# Editing a nanobody against a bacterial GAF domain

The binder covers a patch of strand, loop and helix on its target, a bacterial GAF domain-containing protein. The binding verdicts and structures below are predictions, with no experiments behind them.

Target: MSFELQGSGTYEDVVLQAKALIEDEPELVPNMANLSALLNLTLKNINWVGFYTVQPDGNLLLGPFQGKPACIRIKAGRGVCGTALAEKKTLRVADVHAFPGHIACDSASRAEIVVPVMKDGKVYAVLDVDSPFEDRFTAEDEAFLTKIAALLAGKF

Starting nanobody: QVQLVESGGRLVQTGGSLRLSCAASGDIKDDATLGWFRQAPGKEREFVAAIRVRDGSTYYADSVAGRFTISRDNAKNTVALQMNSLKPEDTAIYYCAANQSDSDGRIKAYWGQGTQVTVSS

Backbone model:
């Protein structure tokens, strides 16, 4: 019996796969873990994908991910993730080594995109993807990841 | 396009002070972050200090916090770095940089040519 591997097809197809993957599970940790795995299978030429969750003190804590071990805690306003949280907007960074205040959890990372997981104007988490290649992330990648983040936002 | 021109780098004694200036011209966006990076011989370029155009928020590397002060003159569109209590390890080429969105919406750095700072023992 053969199955089409998860993470295959167009970004539109993968959004439908993501929706199906999380729709019957209310718990955040399994959903973030499975979304990270799906995105790791989908996205080419990345070296890290995962989530950070917003804590009661307003800072970020490492959630489920795929890739090498990462920074556990990120202050709001620090690095790409902390800045995306503070500004409540997606940041698509061509070269993190040129980003003011970058937190170098993995020196091999060059490009980074961070998408806030938002509901009703509040950020609950950030979706973070790194690549070892400069300028890896396009507007099409951003649109796709924004849809994935929106699916997860429905679980908060 | 963004153009950045640094000035003020020179030789100073340990414990001395120096002020760098950067003239920024072209399309500086409201969401831009302007700042300074440095590169010592044989080392990678590293972040020093930055200031956000929109609200004037400042950011400093731990190695320079408390010694360096970044400021911006909106009227002249210049960014300055006041460097106090200089140490030999501050010796580097200092680059002015602007981080802002391009027409494609990605955040990119625009760089000046650099100005040499040398701190002697």
């Amino acid at each position: 019996m053969s199955f089409e591997l998860q993470g295959s097809g167009t970004y539109e197809d993968v959004v439908l796969q993501a929706k199906a993957l999380i729709e019957d599970e209310p718990e955040l940790v399994p959903n973030m873990a499975n979304l990270s795995a799906l995105l790791n299978l989908t996205l080419k030429n990345i070296n890290w994908v995962g989530f950070y969750t917003v804590q009661p003190d307003g800072n970020l804590l490492l959630g489920p991910f795929q890739g090498k071990p990462a920074c556990i805690r990120i202050k709001a306003g620090r690095g790409v993730c902390g800045t995306a949280l503070a500004e409540k907007k997606t940041l698509r960074v061509a070269d993190v080594h040129a980003f003011p205040g970058h937190i170098a959890c993995d020196s091999a990372s060059r490009a980074e995109i961070v998408v806030p997981v938002m509901k009703d104007g509040k950020v609950y988490a950030v979706l973070d993807v790194d690549s070892p290649f400069e300028d890896r992330f396009t507007a099409e990648d951003e649109a796709f990841l924004t849809k994935i983040a929106a699916l997860l936002a429905g679980k908060f | 396009q963004v153009q950045l021109v640094e000035s003020g780098g020179r030789l100073v004694q340990t414990g001395g002070s120096l002020r760098l200036s950067c003239a920024a011209s072209g399309d500086i966006k409201d969401d831009a972050t302007l700042g300074w990076f440095r590169q010592a011989p044989g080392k990678e370029r590293e972040f020093v200090a930055a200031i956000r155009v929109r609200d004037g928020s400042t950011y400093y590397a731990d190695s320079v916090a408390g010694r360096f002060t970044i400021s911006r003159d909106n009227a002249k569109n210049t960014v300055a770095l006041q460097m106090n209590s200089l140490k030999p390890e501050d010796t580097a080429i200092y680059y002015c940089a602007a981080n802002q969105s391009d027409s494609d919406g990605r955040i990119k750095a625009y760089w000046g040519q650099g100005t040499q700072v040398t701190v002697s023992s």

Numbering runs sequentially along each chain, without an antibody scheme. Every edit is in the binder, and each mutant is built on and compared with the current lead, initially the starting nanobody.

## 1. p.Asn99Ile/p.Arg106Gln

Is this CDR3 pair positive, negative or null for affinity?

Prediction: Positive, most likely; it becomes the current lead. Ile99 gives up a hydrogen bond to the backbone of target Ala98 but still rests against target Pro100. Gln106 hydrogen-bonds to target Asp135, replacing arginine's salt bridge, while binder Lys108 gains a bridge to that aspartate. Either edit could be responsible.

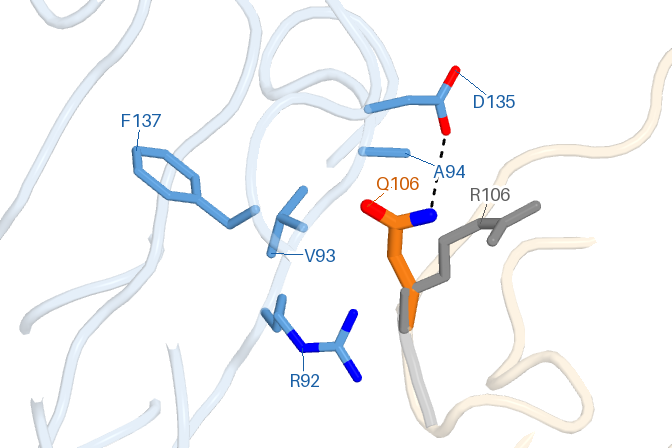
The p.Arg106Gln edit near target Arg92 and Asp135, with the old side chain gray, the new orange and target residues blue. Here and below, any dashes link polar atoms that lie close in one sampled model; the text follows the consensus of the predictions, so the two can differ.

## 2. p.Gln106Asp/p.Lys108Arg

Which way does binding move with these CDR3 edits?

Prediction: Downward; the current lead stays. Arg108 retains lysine's contacts. Asp106 forms a salt bridge with target Arg92 but brings negative charge close to target Asp135, and repulsion may outweigh the gain.

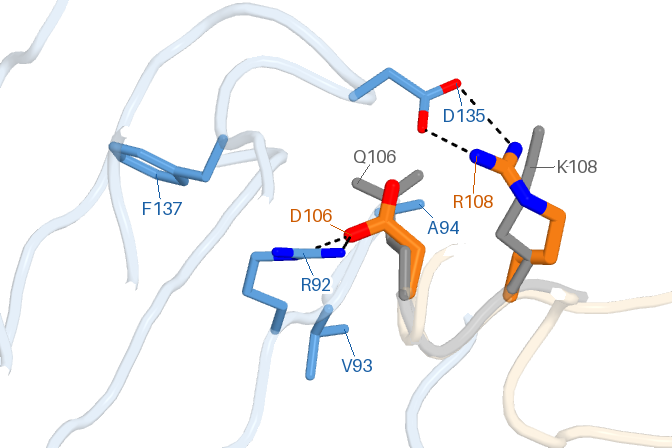
The p.Gln106Asp/p.Lys108Arg edits near target Arg92, Ala94 and Asp135.

## 3. p.Ile107Phe

Is this CDR3 edit an upgrade?

Prediction: No, a downgrade, and it is dropped. Like isoleucine, phenylalanine touches target Leu91 and Val93 and makes backbone hydrogen bonds with target Arg92 and Ala94. The contacts leave the decline unexplained, though the ring may fit awkwardly.

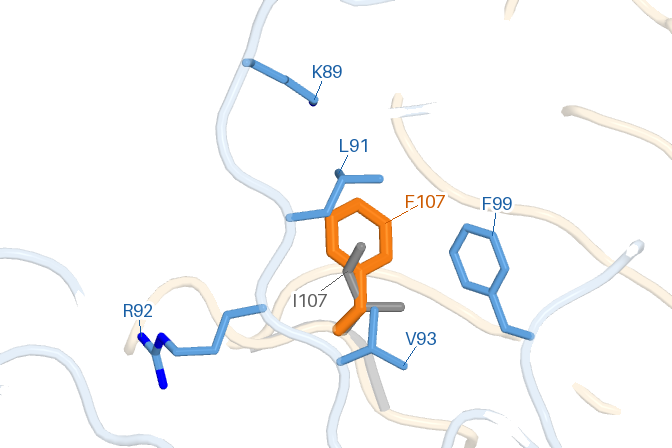
The p.Ile107Phe edit beside target Leu91, Arg92 and Val93.

## 4. p.Thr33Leu

True or false: this CDR1 edit changes binding very little.

Prediction: False; binding deteriorates, so threonine stays. Both side chains lie against target Pro100. The extra hydrophobic bulk finds no new partner, and the contacts reveal no clear cause.

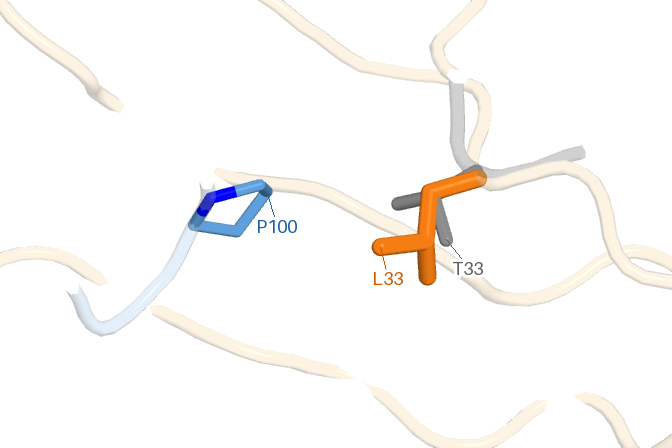
The p.Thr33Leu edit next to target Pro100.

## 5. p.Ile99Val/p.Gly105Pro

True or false: these CDR3 edits strengthen binding.

Prediction: False; binding gets much weaker, and both are discarded. In the current lead, Ile99 meets target Pro100 and Gly105 grazes target Arg92. The mutant cannot be placed reliably on the target. Valine may offer too little packing, or proline may distort the loop.

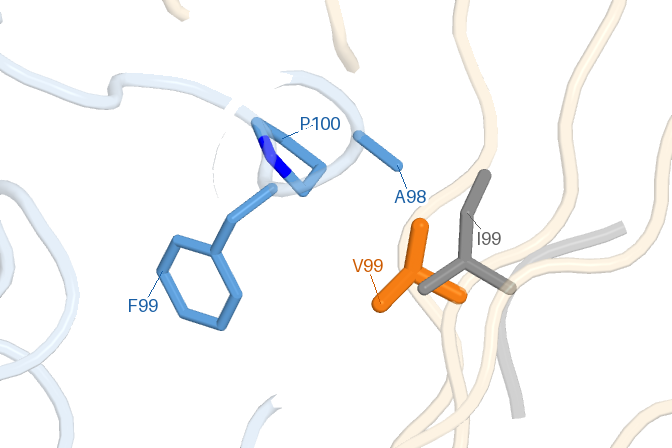
The p.Ile99Val edit near target Ala98, Phe99 and Pro100.

## 6. p.Tyr59Leu/p.Gln106Leu

How does this pair rate for affinity: positive, negative or null?

Prediction: Positive, most likely, making it the current lead. In CDR2, Leu59 reaches target Pro100, where tyrosine has no lasting contact. Leu106 adds target Val93 to glutamine's contacts with Arg92 and Ala94. Target Asp135 loses its hydrogen bond from position 106 and its salt bridge with binder Lys108. Nonpolar packing seems to compensate, though neither edit can be credited alone.

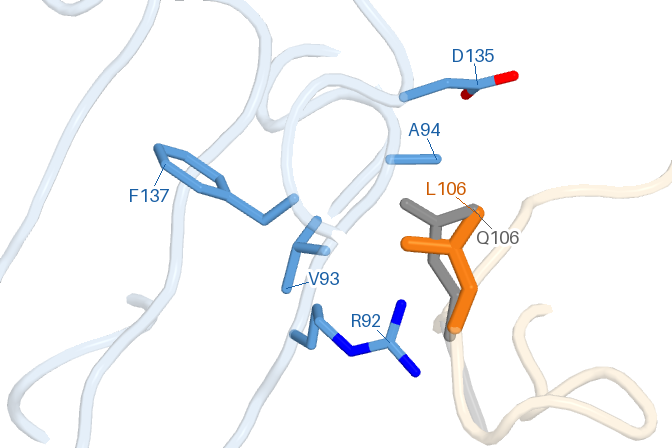
The p.Gln106Leu edit beside target Arg92, Val93, Ala94 and Asp135.

## 7. p.Leu59Ala/p.Ala109Val

In which direction, if any, does binding change?

Prediction: Sharply downward; the current lead stands. No dependable binding arrangement emerges. Alanine may be too short to replace Leu59 against target Pro100, or valine may crowd CDR3 where Ala109 only brushes target Ala98.

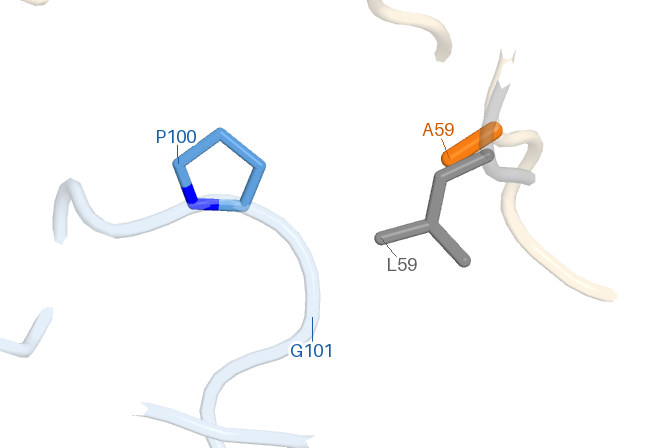
The p.Leu59Ala edit near target Pro100 and Gly101.

## 8. p.Ile107Val

Does this edit count as an upgrade?

Prediction: No, more of a sidegrade, so isoleucine stays. Valine preserves the backbone hydrogen bonds and exchanges contact with target Leu91 for target Phe99. Both side chains branch close to the backbone, which may suit pairing with the target's strand.

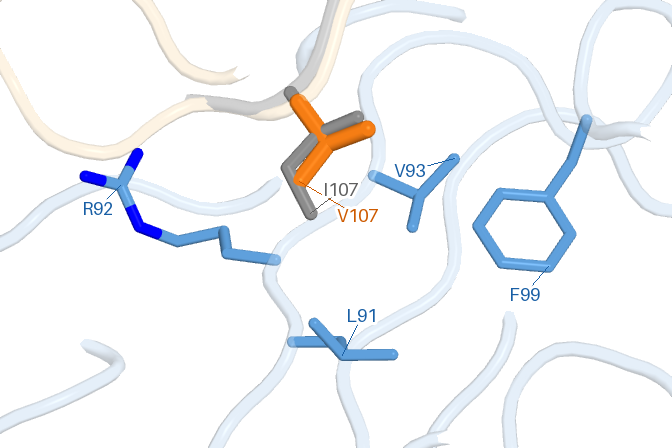
The p.Ile107Val edit among target Leu91, Val93 and Phe99.

## 9. p.Leu106Glu/p.Ile107Leu

True or false: this pair leaves binding nearly unchanged.

Prediction: False; binding deteriorates greatly, and neither edit is kept. Glu106 loses target Val93 and puts negative charge beside target Asp135, echoing mutant 2. Leu107 keeps the backbone bonds but trades packing against target Leu91 and Arg92 for Phe99. Repulsion and altered fit may both contribute.

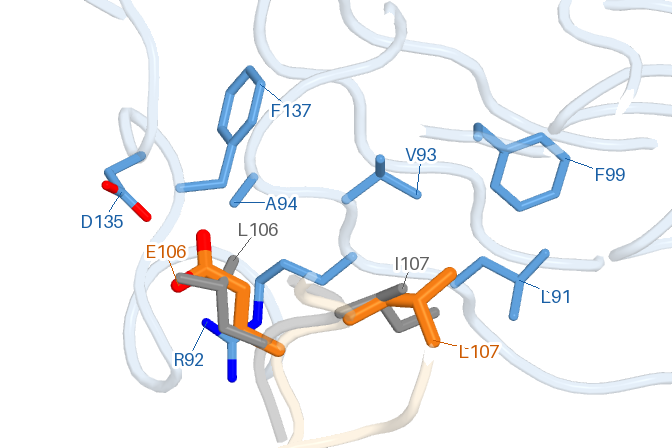
The p.Leu106Glu/p.Ile107Leu edits near target Leu91, Arg92, Phe99 and Asp135.

## 10. p.Gly105Glu/p.Leu106Phe

True or false: these edits tighten binding.

Prediction: False; binding is far weaker, and the current lead remains. The mutant's position on the target is uncertain. The loop may need glycine's flexibility, or a rigid ring may not fit where Leu106 lies across target Arg92, Val93 and Ala94.

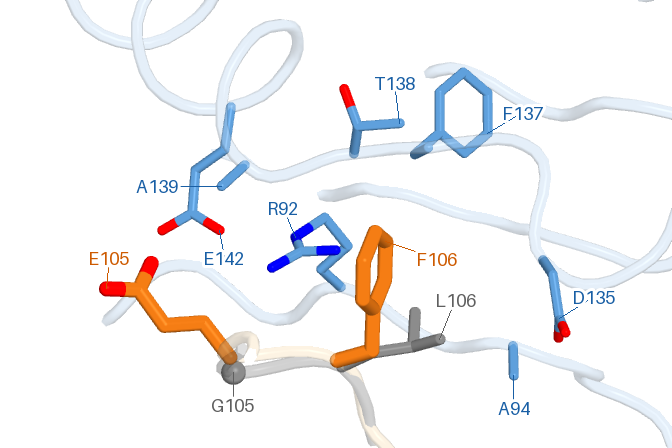
The p.Gly105Glu/p.Leu106Phe mutant laid onto the earlier design's pose, near target Arg92, Ala94 and Asp135.

## 11. p.Leu106Met

Is this edit positive, negative or null for affinity?

Prediction: Null, most likely; leucine is retained. Methionine keeps leucine's contacts and also reaches target Asp135, while binder Asp104 gains a salt bridge with target Arg92. The additions bring no evident benefit, suggesting that either flexible nonpolar side chain serves.

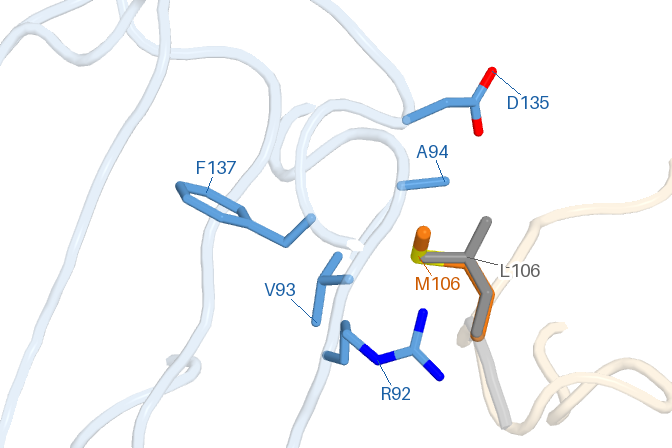
The p.Leu106Met edit beside target Arg92, Val93, Ala94 and Asp135.

## 12. p.Thr33Arg

Which way does this edit shift binding?

Prediction: Upward; this mutant becomes the current lead. Threonine by now scarcely meets target Pro100. Arginine lies against that ring and forms a salt bridge with Glu87 on a target helix. Since leucine here fares worse than threonine, the charge pairing probably matters.

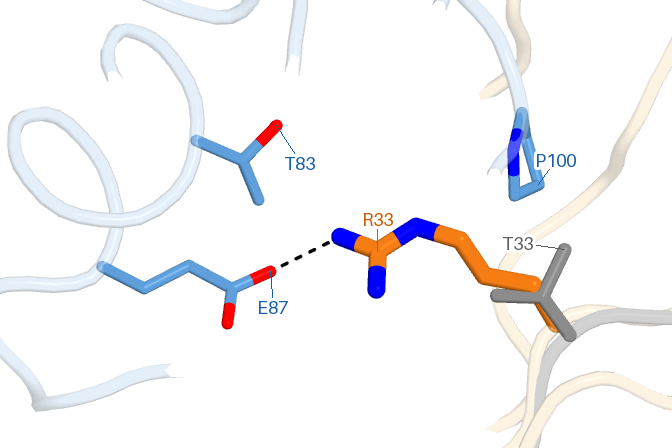
The p.Thr33Arg edit near target Thr83, Glu87 and Pro100.

## 13. p.Arg33Ile/p.Leu59Tyr

Is this pair an upgrade?

Prediction: No, a large downgrade, and it is set aside. Ile33 still touches target Pro100 but cannot pair with target Glu87. Tyr59 forfeits leucine's Pro100 contact, and binder Phe47 loses target Gly101. These losses plausibly add up.

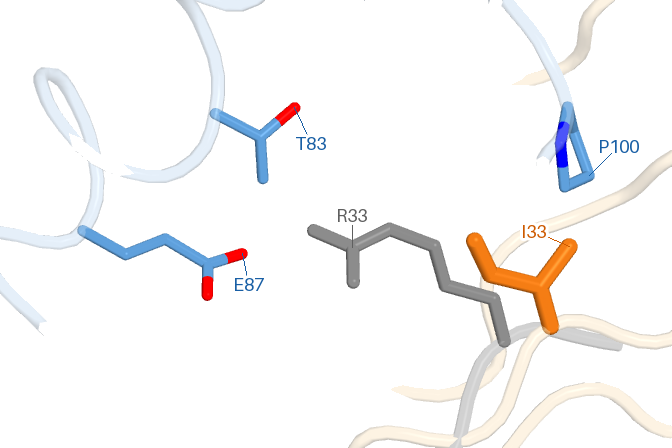
The p.Arg33Ile edit near target Glu87 and Pro100.

## 14. p.Gly105Asp/p.Ile107Val

True or false: these edits make little difference to binding.

Prediction: False; binding deteriorates sharply, so the current lead holds. Val107 keeps its backbone bonds but loses target Leu91, while Asp105, like glycine, only skims target Arg92. Valine alone is neutral on an earlier lead, so suspicion falls on replacing glycine, perhaps through loop strain.

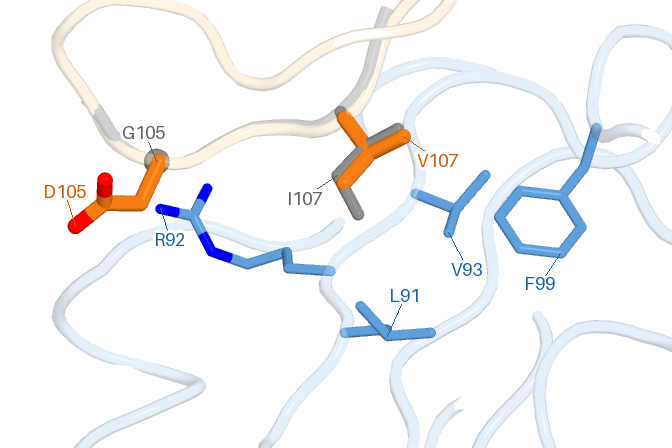
The p.Gly105Asp/p.Ile107Val edits near target Leu91, Arg92 and Val93.

## 15. p.Leu59Phe

True or false: this edit strengthens binding.

Prediction: False; binding gets weaker, and leucine stays. Phenylalanine loses target Pro100 and makes only glancing contact with target Gly77. As with tyrosine, the aromatic ring seems poorly shaped to reach the proline.

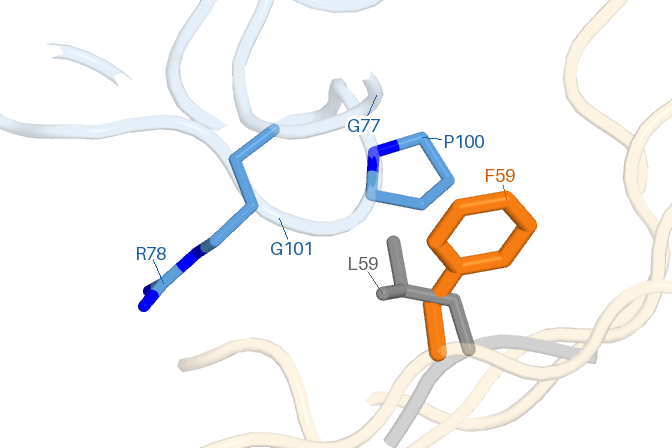
The p.Leu59Phe edit near target Gly77 and Pro100.

## What this target wants

The best design is mutant 12, carrying p.Thr33Arg/p.Tyr59Leu/p.Asn99Ile/p.Arg106Leu. Its interface is modelled with confidence, and its predicted binding is far better than the starting nanobody's.

Final nanobody: QVQLVESGGRLVQTGGSLRLSCAASGDIKDDARLGWFRQAPGKEREFVAAIRVRDGSTLYADSVAGRFTISRDNAKNTVALQMNSLKPEDTAIYYCAAIQSDSDGLIKAYWGQGTQVTVSS

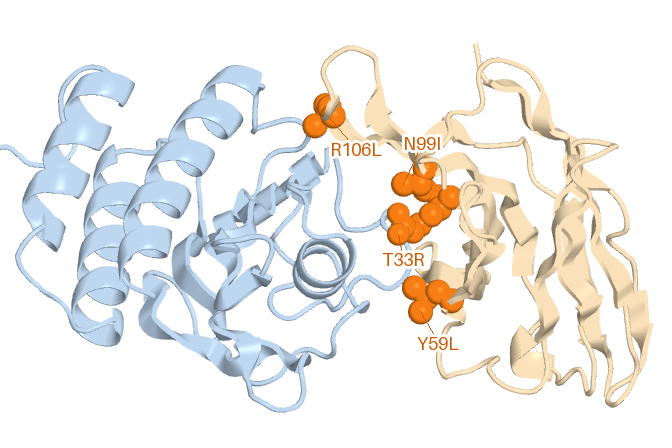
The final complex, with the target pale blue, the binder pale orange and side chains that differ from the start as orange spheres.

The predictions favor surrounding target Pro100 with binder Phe47, Ala50, Leu59, Ile99 and Arg33, while framework Phe37 and Trp111 cover target Ala98. Salt bridges complete this area: binder Arg33 and Arg52 pair with target Glu87, and binder Asp62 with target Arg78.

Along the target's strand, they favor backbone hydrogen bonds from binder positions 104 and 107, with leucine or methionine at 106 and isoleucine or valine at 107.

They disfavor aromatic rings at binder positions 59 and 107 and a purely hydrophobic residue at 33. Acids at 106 and replacements for Gly105 also look best avoided, although that evidence comes only from paired edits.